# Shaping a minibinder for a Glycomyces WXG100 protein

The target is a Glycomyces protein known as a WXG100 family type VII secretion target.

Target sequence: MASTAEIKAQIQSAIEQVNEAAASLGNAQSQTDTAIGTGAGATQETSSSLPGEALGQWQQAKERLEEALNLYQAGAETFEQYINTI

Starting binder sequence: SDDDDEDAERQFRQMKKIHTNAVRNVYRRYQIALDDDDVSEEAVEELRRRYGKRLTQLVDQQRQYYAQQGNEEAAEAFRKELEKIREMFR

Here is the predicted structure of the unmutated complex.
Amino acid sequence: MASTAEIKAQIQSAIEQVNEAAASLGNAQSQTDTAIGTGAGATQETSSSLPGEALGQWQQAKERLEEALNLYQAGAETFEQYINTI
Amino acid sequence: SDDDDEDAERQFRQMKKIHTNAVRNVYRRYQIALDDDDVSEEAVEELRRRYGKRLTQLVDQQRQYYAQQGNEEAAEAFRKELEKIREMFR
Repeated sequence: MASTAEIKAQIQSAIEQVNEAAASLGNAQSQTDTAIGTGAGATQETSSSLPGEALGQWQQAKERLEEALNLYQAGAETFEQYINTI
Repeated sequence: SDDDDEDAERQFRQMKKIHTNAVRNVYRRYQIALDDDDVSEEAVEELRRRYGKRLTQLVDQQRQYYAQQGNEEAAEAFRKELEKIREMFR
């Protein structure tokens, strides 16, 4: 049977893993924003609708990444709260 | 336009907090290894190099992004974080 100290240590390790994942994901979001800007700059003079569609899809990806970042932070905070109750 | 400025500031604070937490986590893990008599000096040195390199790459990407955006204040904040990483893992 795992002790409370062992359980807390395992949860802290998971929080650390998620915090590092969140930093990597935040970097991906910033790269996505850079890509959107590059793509928009490259296609200012087109009559095609395809660039707008692609940029819209990448904007959706950026929004999903923001949602995931918020959940990573919320989950870590919730586990920190739980640790304080045991 | 006021809404756009507020959104940009909120996004910067979120990114700064996320990266600062990651740096703190890795530094704590390094400190634990430093204090462990069973961890060799060679192992501590490898952790120092690996952790310092990983965190530098992670934070410098944000500095570059904000510099490209023309947000000098945000870029400077991440540059200062890079200085802290250098001192932490010297």

Every structure and every effect on binding here is a computer prediction, not a measurement.

## The flanks of the interface

Problem: Binder Gln69, on helix 2, only grazes the target's Asp33. What does changing glutamine 69 to arginine do?

Solution: The variant scores far below the starting design, and the model cannot place it reliably. A nearby acidic residue is evidently no guarantee that arginine will fit, though the cause is unclear. Gln69 stays.

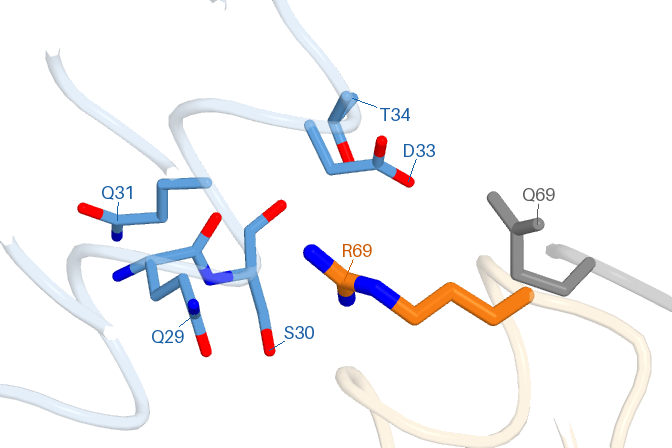
Glutamine 69 to arginine, overlaid on the earlier pose, with the old side chain gray, the new one orange and target residues including Ser30, Asp33 and Thr34 blue. These views use one predicted model apiece and draw its polar contacts as dashes; only those that persist from model to model count as bonds in the text.

Problem: Binder Gln57, also on helix 2, has no lasting contact with the target. Does changing glutamine 57 to glutamate matter?

Solution: The substitution is predicted to be harmless. Glu57 finds no partner either, which probably explains why the charge is tolerated. The starting design remains the incumbent, the best so far.

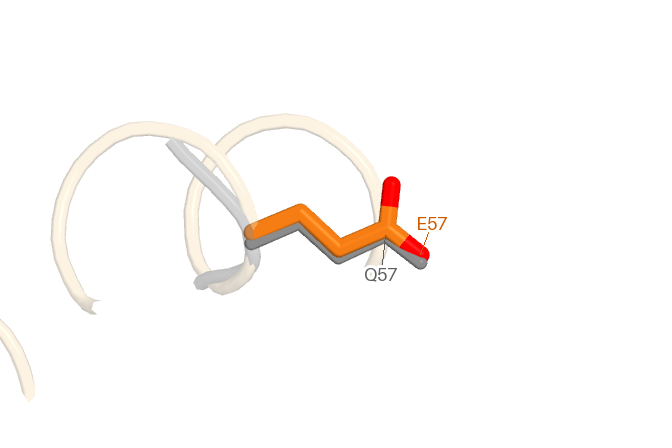
Glutamine 57 to glutamate, with no target residue near enough to be drawn.

Problem: On helix 1, binder Asn25 rests against target Glu16. What comes of changing asparagine 25 to tyrosine?

Solution: Predicted affinity rises, and this variant becomes the incumbent. Tyr25 lies against target Ile15, Glu16 and Asn19 and hydrogen-bonds to Glu80. Elsewhere, binder Arg10 gains a salt bridge to target Glu66. The ring likely helps by covering more surface and carrying a hydroxyl farther than asparagine can reach.

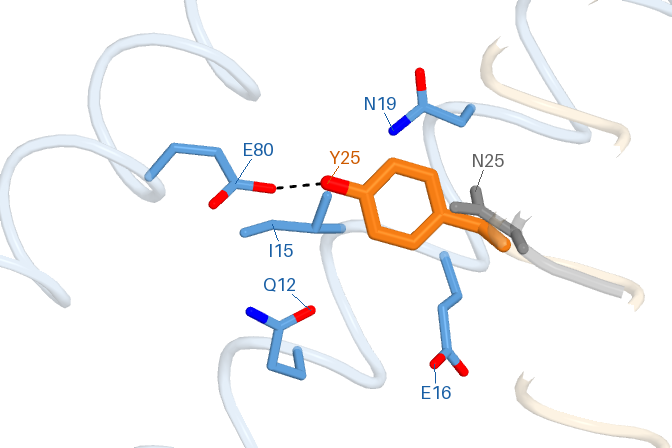
Asparagine 25 to tyrosine, with target Gln12, Ile15, Glu16, Asn19 and Glu80.

## The middle of the binding face

Problem: Binder Gln14, on helix 1, hydrogen-bonds to target Asn70 and Gln73. How does changing glutamine 14 to glutamate fare?

Solution: It comes out far behind in the prediction, with no dependable binding mode. Glutamate has a similar shape but cannot donate a side-chain hydrogen bond, and it brings negative charge near target Glu66. Either could be responsible.

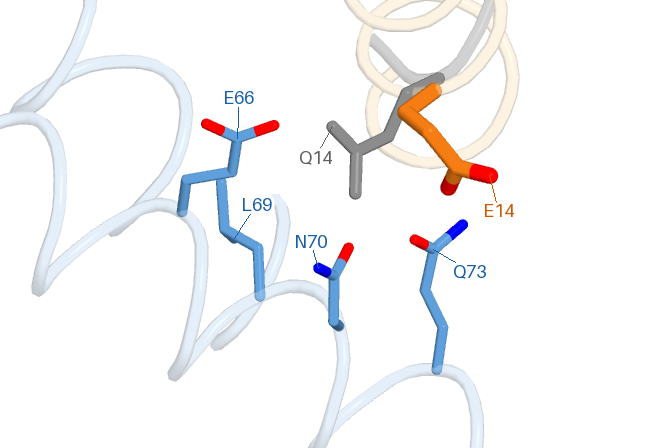
Glutamine 14 to glutamate, overlaid on the earlier pose, with target Glu66, Leu69, Asn70 and Gln73.

Problem: Next door, binder Met15 lies over target Gly26. What happens on changing methionine 15 to tyrosine?

Solution: Predicted affinity falls sharply, and the binder's position becomes uncertain. Glycine leaves a shallow hollow on a helix, which a flexible methionine may fill more easily than a broad, rigid ring.

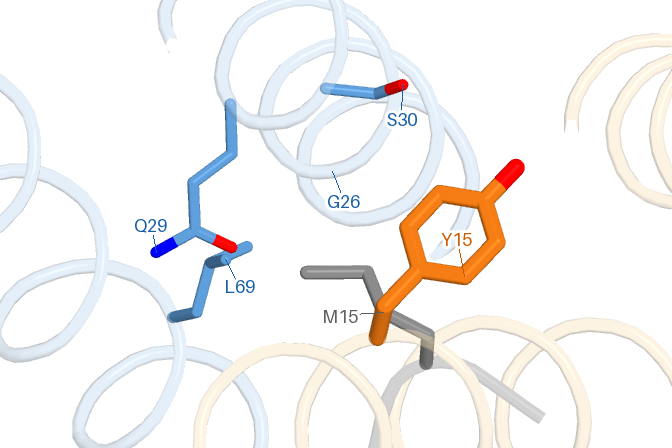
Methionine 15 to tyrosine, with target Gly26, Gln29, Ser30 and Leu69.

Problem: On helix 2, binder Leu58 touches target Ala23 and Ser24 and makes a backbone hydrogen bond to Asn27. What is the effect of changing leucine 58 to methionine?

Solution: This round scores about level with the incumbent, so Leu58 stays. Met58 keeps the contact with target Ala23 and the backbone bond but not the contact with Ser24, while binder Tyr25 slips off target Asn19. A similarly sized hydrophobic side chain seems to suffice.

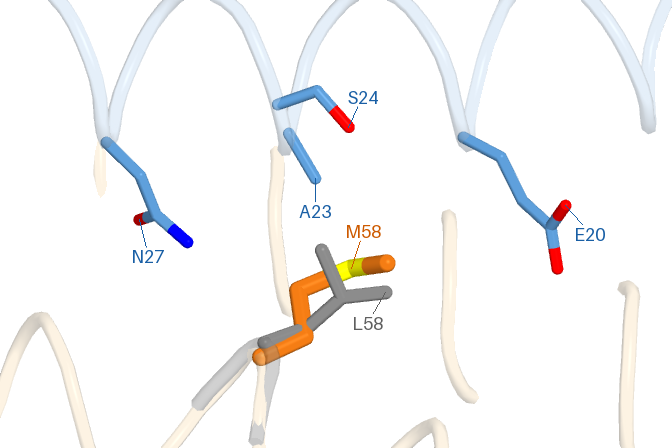
Leucine 58 to methionine, with target Glu20, Ala23, Ser24 and Asn27.

Problem: Binder Ile18, on helix 1, nestles among target Ala22, Ala23, Leu69 and Gln73. What does changing isoleucine 18 to leucine bring?

Solution: The variant scores below the incumbent. Leu18 meets the same target residues, so the contacts do not explain the drop. Isoleucine branches closer to the backbone and may simply fit this patch more snugly.

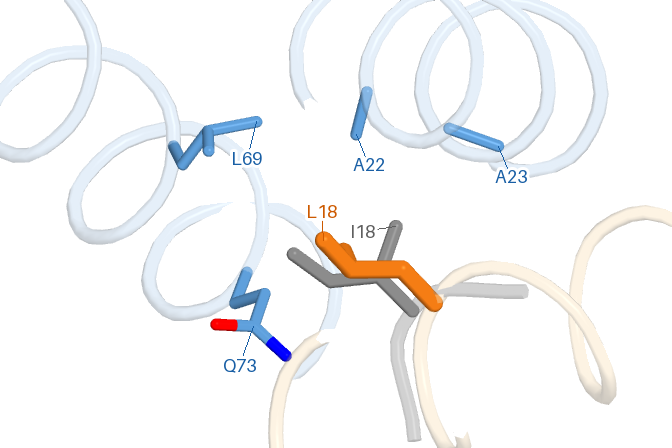
Isoleucine 18 to leucine, with target Ala22, Ala23, Leu69 and Gln73.

Problem: One turn along, the binder's own Ala22 lightly brushes target Asn19, Glu20 and Ala23. Does changing alanine 22 to glycine make a difference?

Solution: It is predicted to be very harmful, and no convincing complex emerges. Such faint contacts hardly account for this. Glycine tends to destabilize helices, so the substitution may loosen helix 1 in the middle of the binding face.

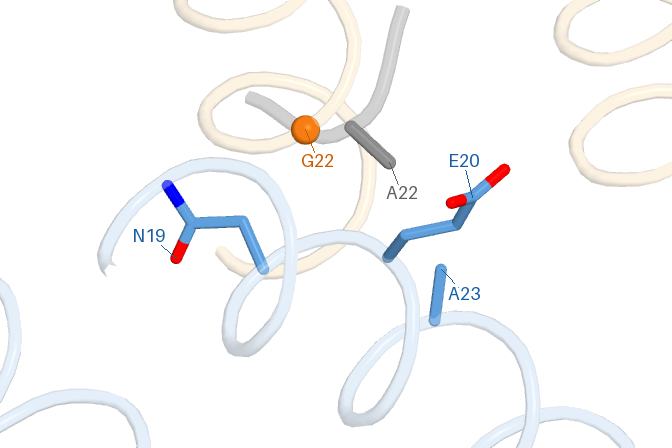
Alanine 22 to glycine, with target Asn19, Glu20 and Ala23.

Problem: Binder His19, on helix 1, leans on target Ala23 and hydrogen-bonds to Asn27. How does changing histidine 19 to leucine turn out?

Solution: It comes out behind in the prediction. Leu19 scarcely reaches target Ala23, and the bond to Asn27 is gone. Binder Ala22 replaces Tyr25 against target Asn19, and binder Val26 meets target Glu16, but these shifts apparently cannot offset the poorer contact at position 19.

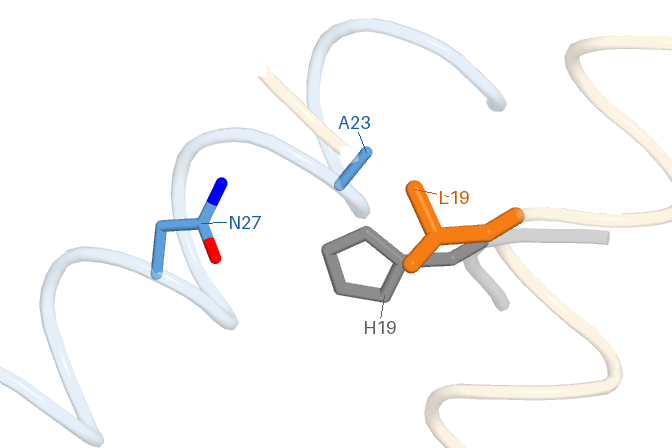
Histidine 19 to leucine, with target Ala23 and Asn27.

## Around target Glu66 and Asn70

Problem: Binder Arg10, early in helix 1, forms a salt bridge with target Glu66. What follows from changing arginine 10 to valine?

Solution: Predicted affinity is essentially unchanged, and the incumbent keeps Arg10. Val10 makes no persistent target contact, and binder Tyr25 loses touch with target Asn19. This particular bridge seems to add little, as is common for solvent-exposed charge pairs.

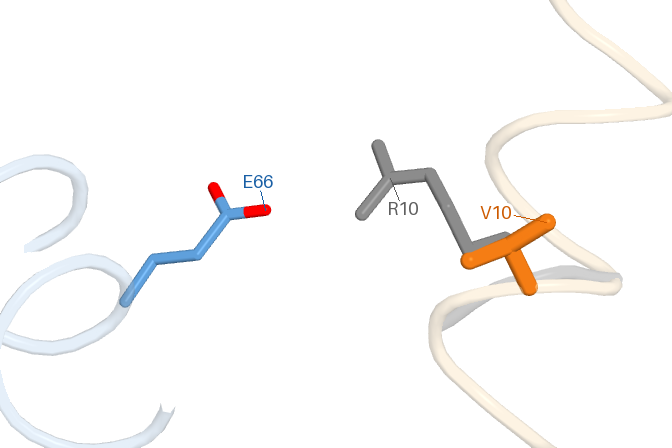
Arginine 10 to valine, with target Glu66.

Problem: Binder Gln14 still hydrogen-bonds to target Asn70 and Gln73. What about changing glutamine 14 to aspartate?

Solution: The variant scores far below the incumbent and cannot be placed with confidence. Aspartate and glutamate differ in length yet fare alike, which points to their shared negative charge or the missing amide.

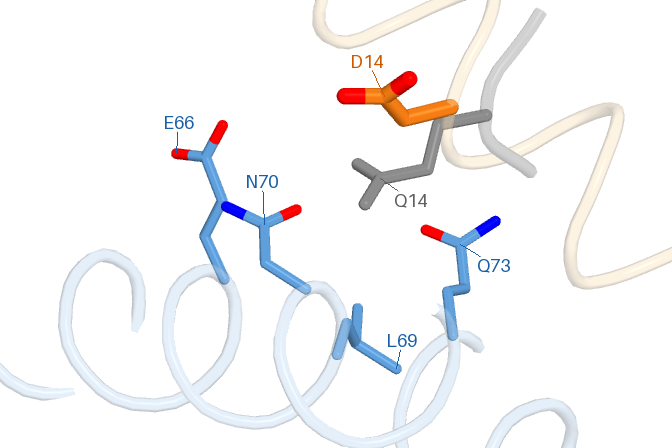
Glutamine 14 to aspartate, overlaid on the earlier pose, with target Glu66, Leu69, Asn70 and Gln73.

## Around target Asn27 and Ala23

Problem: On helix 2, binder Gln61 sits against target Asn27. Where does changing glutamine 61 to alanine leave the design?

Solution: It lands far behind in the prediction, without a well-defined complex. Alanine suits a helix, so the likelier trouble is that its methyl group is too short to reach target Asn27.

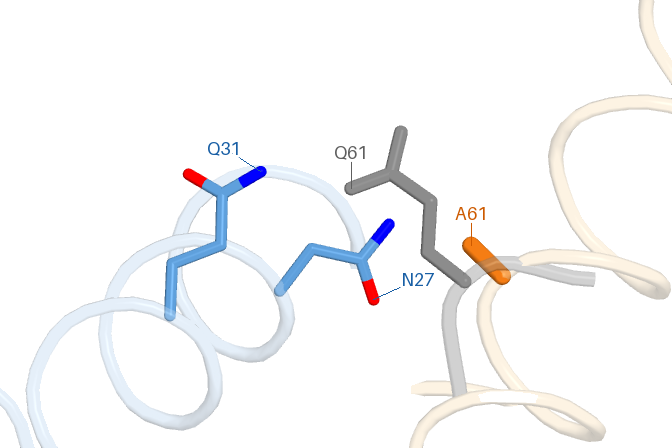
Glutamine 61 to alanine, overlaid on the earlier pose, with target Asn27 and Gln31.

Problem: The neighbouring binder residue, Gln62, hydrogen-bonds to target Asn27 and Ser30. What does changing glutamine 62 to glycine do?

Solution: Predicted affinity falls steeply, and the model is unsure where the binder sits. Glycine removes the bonding side chain and may also weaken helix 2. This round cannot separate those effects.

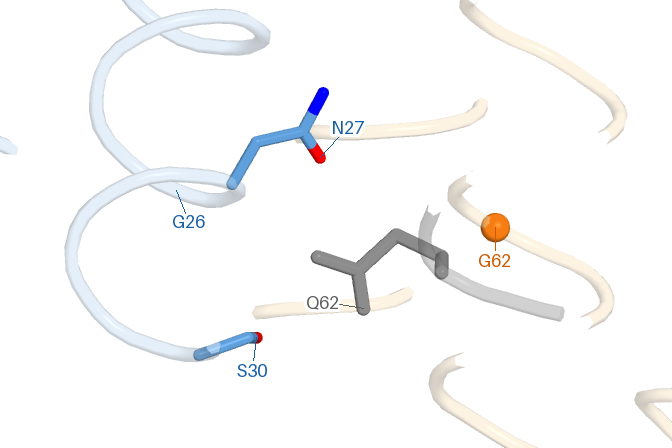
Glutamine 62 to glycine, overlaid on the earlier pose, with target Gly26, Asn27 and Ser30.

Problem: Binder Ile18 occupies the patch formed by target Ala22, Ala23, Leu69 and Gln73. How does changing isoleucine 18 to aspartate fare?

Solution: The substitution is predicted to be severely harmful, leaving no trustworthy arrangement of the chains. Burying a charge against mostly nonpolar residues is probably costly. Together with the leucine result, this suggests that both hydrophobicity and shape count here.

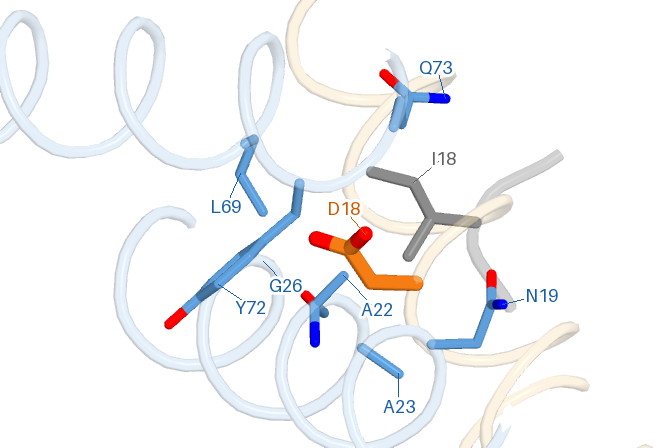
Isoleucine 18 to aspartate, overlaid on the earlier pose, with target residues including Ala22, Ala23, Leu69 and Gln73.

## The rim of the site

Problem: Binder Gln11, on helix 1, has no regular partner on the target. What happens on changing glutamine 11 to arginine?

Solution: The variant scores above the incumbent and replaces it. Arg11 forms a salt bridge with target Glu66, which appears to outweigh sitting near the like charge of target Lys62. Farther along, binder Ala22 takes over from Tyr25 against target Asn19.

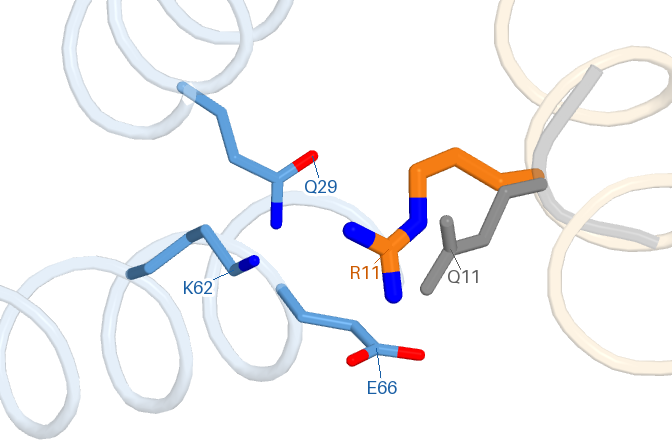
Glutamine 11 to arginine, with target Gln29, Lys62 and Glu66.

Problem: Binder Tyr51, on helix 2, makes no sustained contact with the target. What comes of changing tyrosine 51 to lysine?

Solution: This substitution is predicted to be helpful and is carried forward. Lys51 forms salt bridges with target Glu16 and Glu20, and binder Val26 settles against that same Glu16. A long, positively charged side chain plausibly complements this acidic stretch.

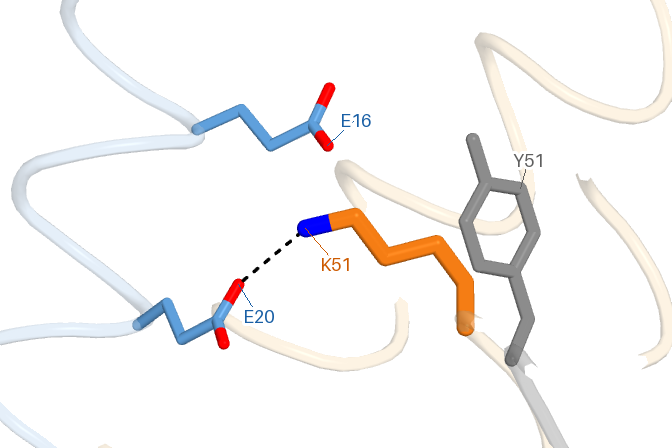
Tyrosine 51 to lysine, with target Glu16 and Glu20.

## Where helix 1 meets target Asn27

Problem: In the incumbent, binder His19 still touches target Ala23 and hydrogen-bonds to Asn27. What is the effect of changing histidine 19 to phenylalanine?

Solution: The designs come out about even in the prediction, so His19 stays. Phe19 gives up the hydrogen bond but presses against target Ala23 and Asn27. Since leucine scores lower here, a flat ring reaching those residues may matter more than the bond itself.

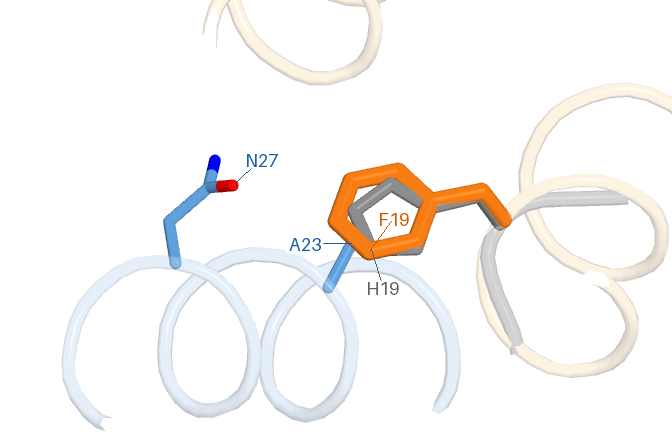
Histidine 19 to phenylalanine, with target Ala23 and Asn27.

## The whole interface

The best design combines asparagine 25 to tyrosine, glutamine 11 to arginine and tyrosine 51 to lysine. It scores far above the start, and its interface is predicted with confidence.

Final binder sequence: SDDDDEDAERRFRQMKKIHTNAVRYVYRRYQIALDDDDVSEEAVEELRRRKGKRLTQLVDQQRQYYAQQGNEEAAEAFRKELEKIREMFR

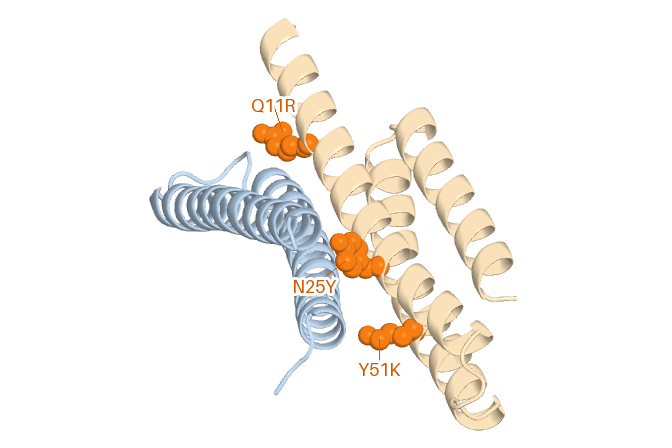
The final complex, with the target pale blue, the binder pale orange and the side chains that differ from the start as orange spheres.

What does this target want from a binder? On helix 1, the predictions favor an amide at Gln14, a flexible hydrophobic side chain at Met15, the particular shape of Ile18, a ring at position 19 and alanine over glycine at 22. On helix 2, they favor keeping Gln61 and Gln62 beside target Asn27, with leucine or methionine at binder position 58.

The predicted gains lie around that centre: a tyrosine at binder position 25 reaching target Glu80, and positive charges at binder positions 11 and 51 facing target Glu66 and the Glu16 and Glu20 patch, respectively. In the binder, the predictions argue against acidic residues at 14, aspartate at 18, leucine at 18 or 19, tyrosine at 15, glycine at 22 or 62, alanine at 61 and arginine at 69.